Mutating a minibinder against the toxin RelE

The target is the toxin RelE from an unclassified Candidatus Heimdallarchaeota.

Target sequence: MVKNHEFEVFLLPIASKELERLPKKIQKQIKDFLKNLNQPLLVSSRKLKGADDTYRVRIGDYRVLYKIYFEENIVVIIKIAHRKHAYK

Starting binder sequence: QQQSEEQKLFLKFMKSILKSKDFQKAMEQAEEEIEEQELSEDEQDRKYIQIWSKFEEIAMKNYSRVVDQ

Backbone model:
Amino acid sequence: MVKNHEFEVFLLPIASKELERLPKKIQKQIKDFLKNLNQPLLVSSRKLKGADDTYRVRIGDYRVLYKIYFEENIVVIIKIAHRKHAYK
Amino acid sequence: QQQSEEQKLFLKFMKSILKSKDFQKAMEQAEEEIEEQELSEDEQDRKYIQIWSKFEEIAMKNYSRVVDQ
């Protein structure tokens, strides 16, 4: 049994900028979630339709979009989006 | 020489996407369209994912050219 089967989590610069602009409580919540993505199969999330291995998780008023590259053992964080953009 | 070296190479190609002005413009345009059209969360997410997929495809073509030469 291999205990250290871990994925590298890669945050796109645009997602990193979005994260840095958030209130510190939300920043910490998202950062803690990202740490869990080193073992992405253990994370409860919604798989998105129409895209390969792409997922969405809600954290407070934000959602995190990420894609898993199983062969490379990499998770890419594509976007951190605020519910605010869904307002009319 | 293991997967970590493949990971480094793959990440280099992904990072080259991020430095692309075309990628930055596409993401900025998506934000403007989302705001103007009042898209639902699912529609917003689809736009972001489609942009990533297009540039991922470009990166994979460039990666294949380097390996195939």

All structures and binding outcomes here are computational predictions, and none has been measured in an experiment.

The first mutant, W52F, is predicted to bind more tightly than the starting binder. The tryptophan, in helix 3, lies against target L12, V76 and I78 and hydrogen bonds to target Y69. Phenylalanine gives up that bond but keeps the hydrophobic partners and adds target K67, which suggests that a smaller ring suits this patch. This mutant becomes the parent sequence, the best design so far and the base for further mutations.

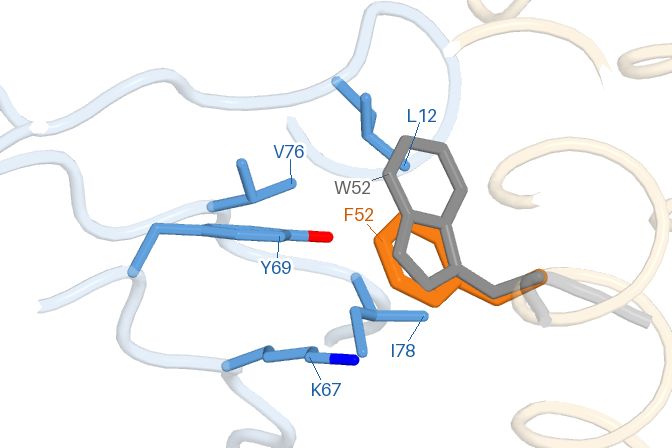
W52F near target L12, K67, Y69, V76 and I78, with the old side chain gray, the new one orange and target residues blue. These views use one predicted model apiece and draw its polar contacts as dashes; a bond that most other predictions lack is treated as absent in the text.

With M27E+E41Q+D45Q, predicted affinity decreases. In helix 3 of the parent sequence, E41 forms a salt bridge with target R58, and D45 does so with target R56 and R63. The glutamines still hydrogen bond to this arginine cluster but cannot offset its charge, a plausible cause of the loss. In helix 2, E27 gains a hydrogen bond to the backbone of target I14, though its effect cannot be separated from the others.

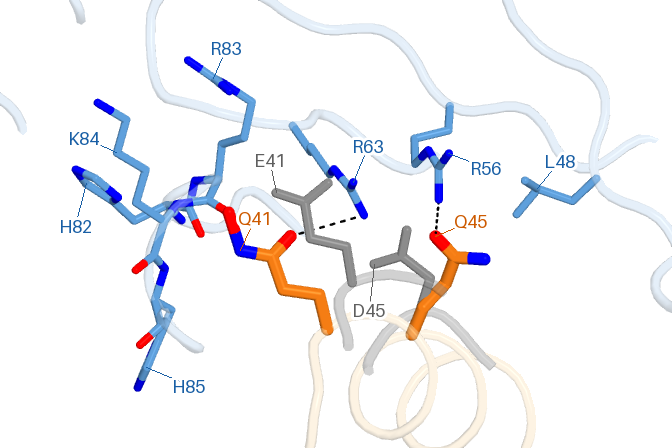
E41Q and D45Q with target L48, R56, R63, H82 and R83.

F10L+M14L, both in helix 1, is computed to be favorable. Binder L10 keeps the phenylalanine's contacts with target Y69, E72 and I74, while L14 rests against Y69, which the methionine only grazed. Binder Q7 and Y63 also gain contacts with target E72. The leucines may let the helix sit more snugly, but neither can be credited alone. Both join W52F in the parent sequence.

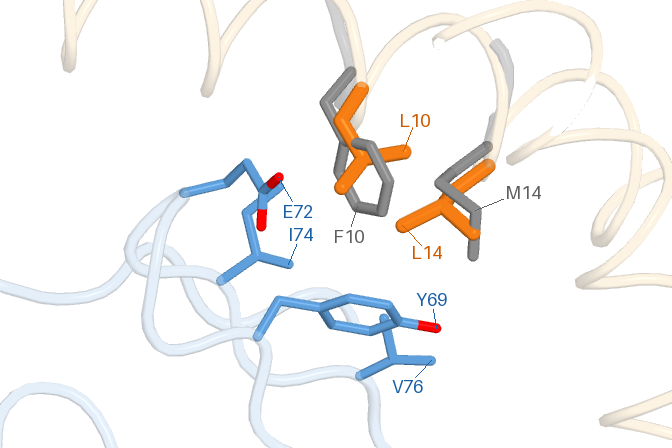
F10L and M14L beside target Y69, E72, I74 and V76.

Q7K+L14M+D45N is predicted to bind much more weakly. Binder Q7, in helix 1, hydrogen bonds to the backbone of target E72 and N73, whereas lysine merely touches E72. Asparagine at 45 loses the salt bridges to target R56 and R63, and the restored methionine at 14 still reaches target Y69. Disrupting two separate polar anchors at once could account for the size of the drop.

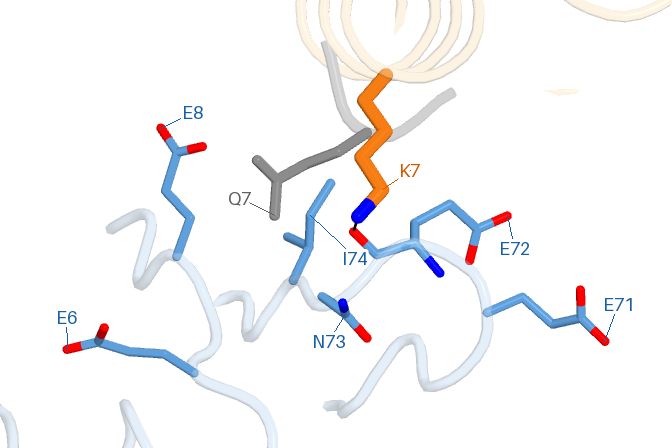
Q7K with target E8, E72, N73 and I74.

For K15W+D45Y, predicted affinity decreases sharply. In helix 1, K15 touches target F10, and tryptophan extends that contact to target L11, L12, P13 and V76. Tyrosine at 45 lies against target R56 and R63 and hydrogen bonds to R63, but the salt bridges are gone. The extra surface apparently does not repay the lost charge, or the bulk may itself be a burden.

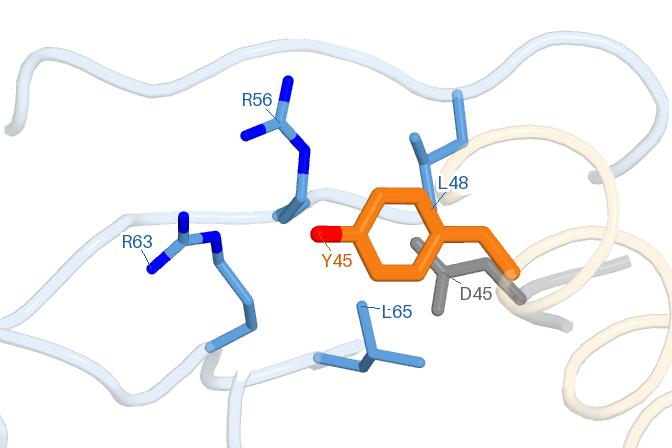
D45Y among target L48, R56, R63 and L65.

E35T+Q44L+E56W is computed to be strongly unfavorable. Position 35, in helix 2, has no lasting target contact before or after. In helix 3, leucine loses the hydrogen bond from Q44 to target R63. Tryptophan at 56 touches target Y69 and E72, but forfeits the glutamate's salt bridge to target K67 and hydrogen bond to Y69. The binder also shifts on the target, so these polar links may help hold it in register.

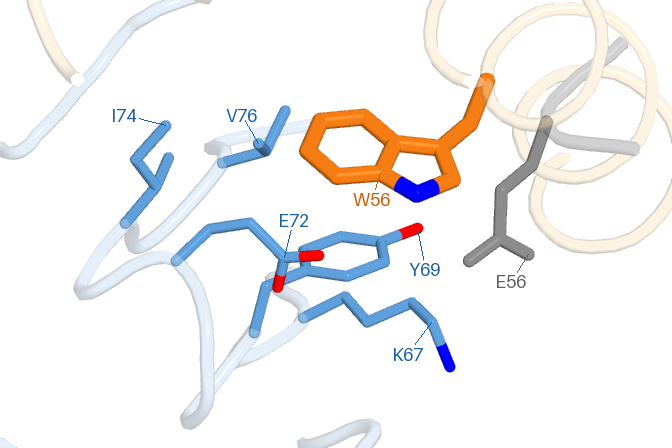
E56W near target K67, Y69 and E72.

Q1Y+L14V+K15W is predicted to bind far more weakly. Tyrosine at the binder's N terminus picks up target H5, and W15 again spreads over target F10 through P13. The shorter valine at 14 no longer reaches target Y69, and binder L10 loses that ring too. Both mutants containing W15 fare badly, but each has other mutations that could be responsible.

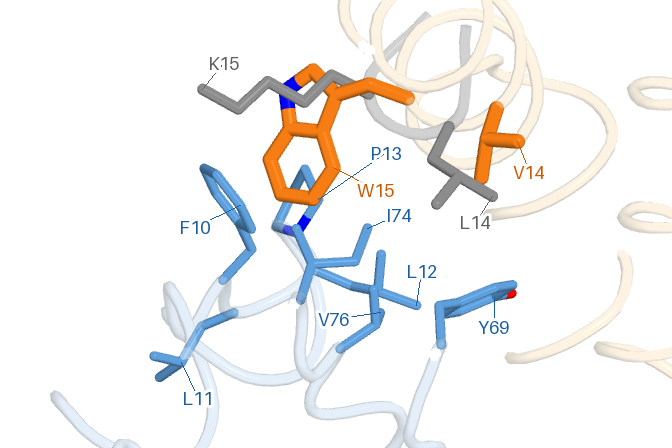
K15W and L14V with target F10, L11, L12, P13 and Y69.

Q3R+L14R+F52I brings a large decrease in predicted affinity. In helix 1, R3 trades a hydrogen bond to target H5 for a salt bridge with target E8 and a bond to the backbone of target E72. Binder R14 forms a salt bridge with E72. Isoleucine at 52 keeps target I78 but loses K67 and V76, and the binder moves, breaking the original backbone bonds of its Q7. The new charge pairs seem a poor exchange for the old fit.

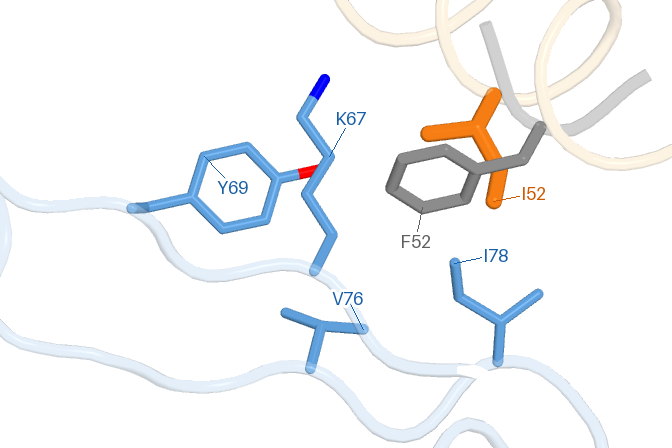
F52I beside target K67, Y69, V76 and I78.

I49Y leaves predicted affinity about the same. The isoleucine, in helix 3, touches target T54. Tyrosine also reaches target L48 and A51 and hydrogen bonds to the backbone of target D52, while binder Y48 loses contact with target L65. There seems to be room for a larger residue here without a net benefit, and the parent sequence keeps I49.

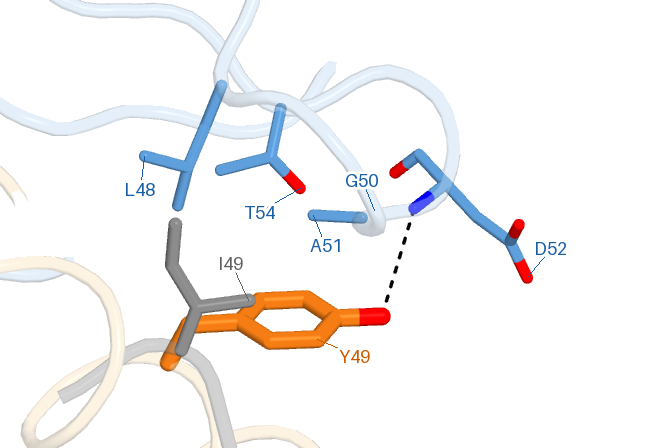
I49Y with target L48, A51, D52 and T54.

The mutant L14E+E31F is predicted to bind more weakly. Glutamate at 14 loses the contact with target Y69. In helix 2, phenylalanine replaces the salt bridge from E31 to target K79 with nonpolar contacts to target I14 and K79. Binder Q7 also loses its bonds to the target backbone. Either mutation could be at fault, though the result fits a preference for leucine at 14.

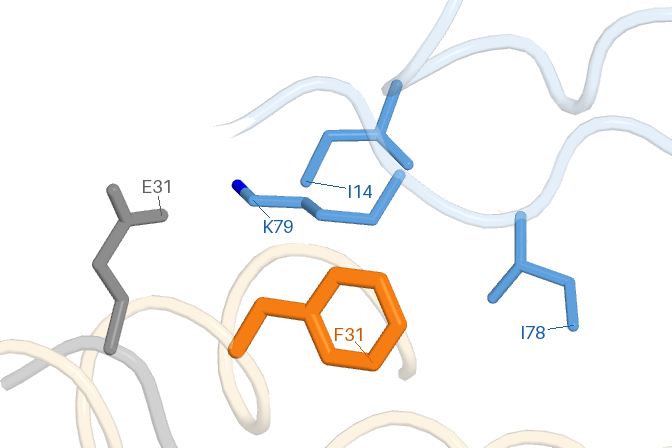
E31F near target I14, I78 and K79.

Q7L on its own is computed to be unfavorable. Leucine still touches target E72, but has no side-chain amide to bond with the backbone of E72 and N73. Nearby, binder L10 loses target Y69 and I74, just as in the mutant containing Q7K. The likely lesson is that glutamine pins this end of helix 1 and so positions its hydrophobic neighbor.

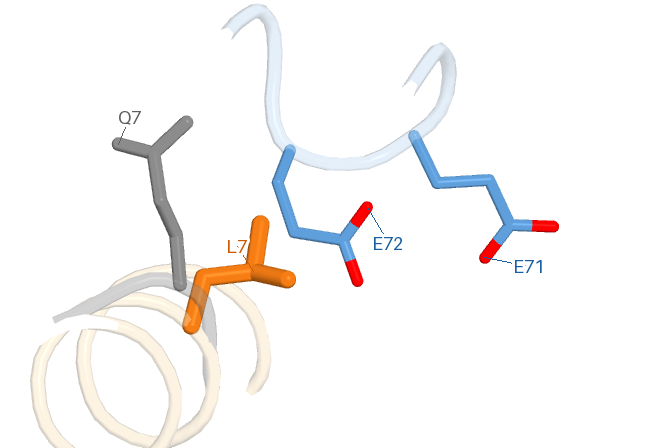
Q7L near target E71 and E72, with the old binder superimposed on the new pose.

With Q3F, predicted affinity decreases. The glutamine hydrogen bonds to target H5, while phenylalanine finds no stable partner, and the hydrogen bond from binder Y63 to target E72 also disappears. This edge of the interface appears to offer little to a hydrophobic ring.

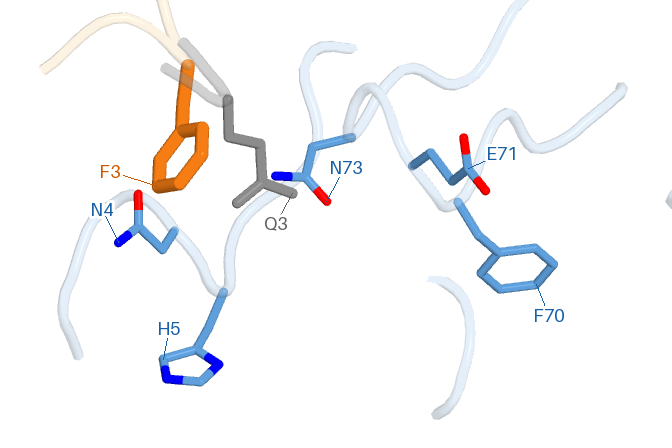
Q3F with target N4, H5, F70, E71 and N73.

E35F+Y48F is predicted to bind more weakly. Position 35 remains out of steady contact, and F48 in helix 3 lies against target L65 and K79 just as the tyrosine does. Farther along that helix, Y63 loses its hold on target E72, but the contacts at the mutated sites do not explain the result.

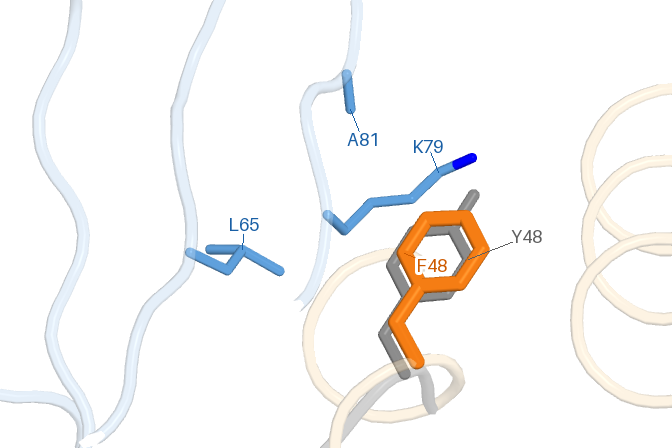
Y48F beside target L65, K79 and A81.

L11Y, in the binder's helix 1, is computed to be unfavorable. Tyrosine keeps the leucine's contacts with target E8, F10 and I74 and adds a hydrogen bond to E8. However, binder Q7 loses target I74 and its bond to the backbone of target N73. The larger ring probably gains its own bond at a neighbor's expense.

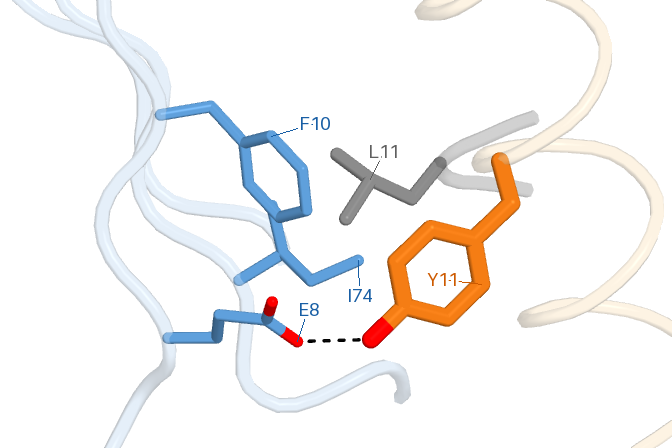
L11Y with target E8, F10 and I74.

For L18I, also in helix 1, predicted affinity decreases steeply. Leucine touches target L12, and isoleucine adds target F10 and P13. Meanwhile binder K19 loses those same two residues, and binder L14 loses target Y69. Isoleucine branches closer to the backbone and may alter how the helix sits, so even a swap between isomers need not be conservative.

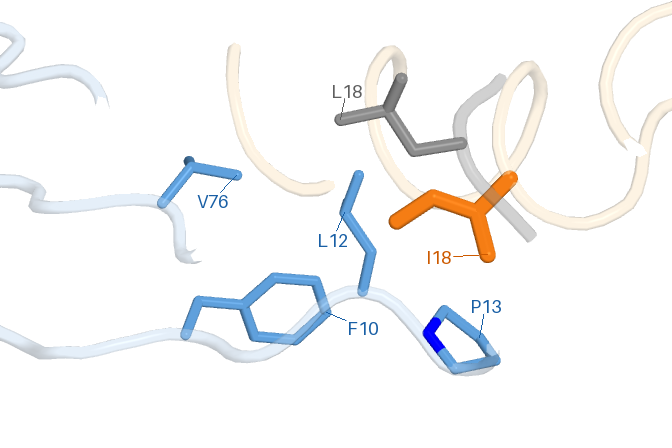
L18I among target F10, L12, P13 and V76.

K19T+Q24I+M27R is predicted to bind more tightly. In helix 2, M27 touches target K79, whereas arginine lies along target I14, forms a salt bridge with target E18 and hydrogen bonds to the backbone of target I78. That puts it near the like charge of K79, which gains a hydrogen bond from binder Y48. In helix 1, T19 keeps target P13 but loses target F10, and binder position 24 goes from brushing target I14 to no lasting contact. Arginine is a tempting explanation, since it could ease the repulsion between binder E31 and target E18, but no mutant isolates it. All three mutations are carried forward.

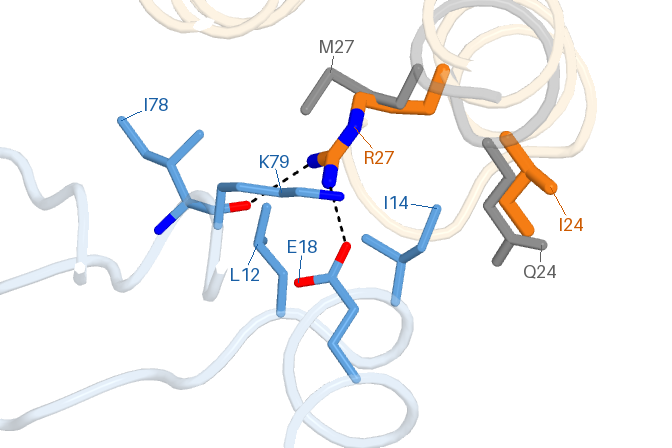
M27R and Q24I with target L12, I14, E18, I78 and K79.

The best design overall is F10L+M14L+K19T+Q24I+M27R+W52F. It is predicted to bind much more tightly than the starting binder, and its interface is modelled with confidence.

Final binder sequence: QQQSEEQKLLLKFLKSILTSKDFIKAREQAEEEIEEQELSEDEQDRKYIQIFSKFEEIAMKNYSRVVDQ

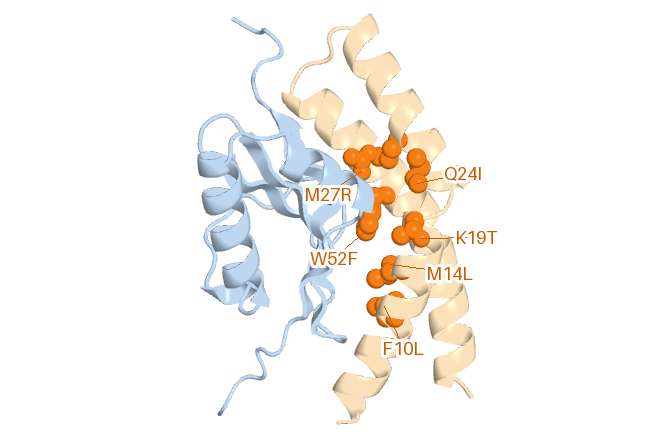
The whole final complex, with the target pale blue, the binder pale orange and side chains that differ from the start as orange spheres.

Against this target, the predictions favor a closely fitted hydrophobic center with polar anchors around it. In the center, they favor phenylalanine at binder position 52 against target V76 and I78, leucines at 10 and 14 around target Y69, and leucines at 11 and 18 against target F10 and L12. At the start of helix 1, they favor glutamine at 7 to bond with the backbone of target E72 and N73, and glutamine over phenylalanine at 3.

Around that center, the predictions favor complementary charge: acidic residues at binder 41 and 45 facing target R56, R58 and R63, glutamate at 56 for target K67 and Y69, glutamate at 31 for target K79, and arginine at 27 for target E18. These preferences all come from combined mutations, so each is less certain individually.

The changes to avoid are those that neutralize the acids facing the arginine cluster, replace a polar anchor with a hydrophobic residue, or put large rings or beta-branched side chains in place of the helix 1 leucines. Position 49 tolerates a tyrosine, but added contacts alone are a poor guide to predicted affinity, especially when neighboring residues lose theirs.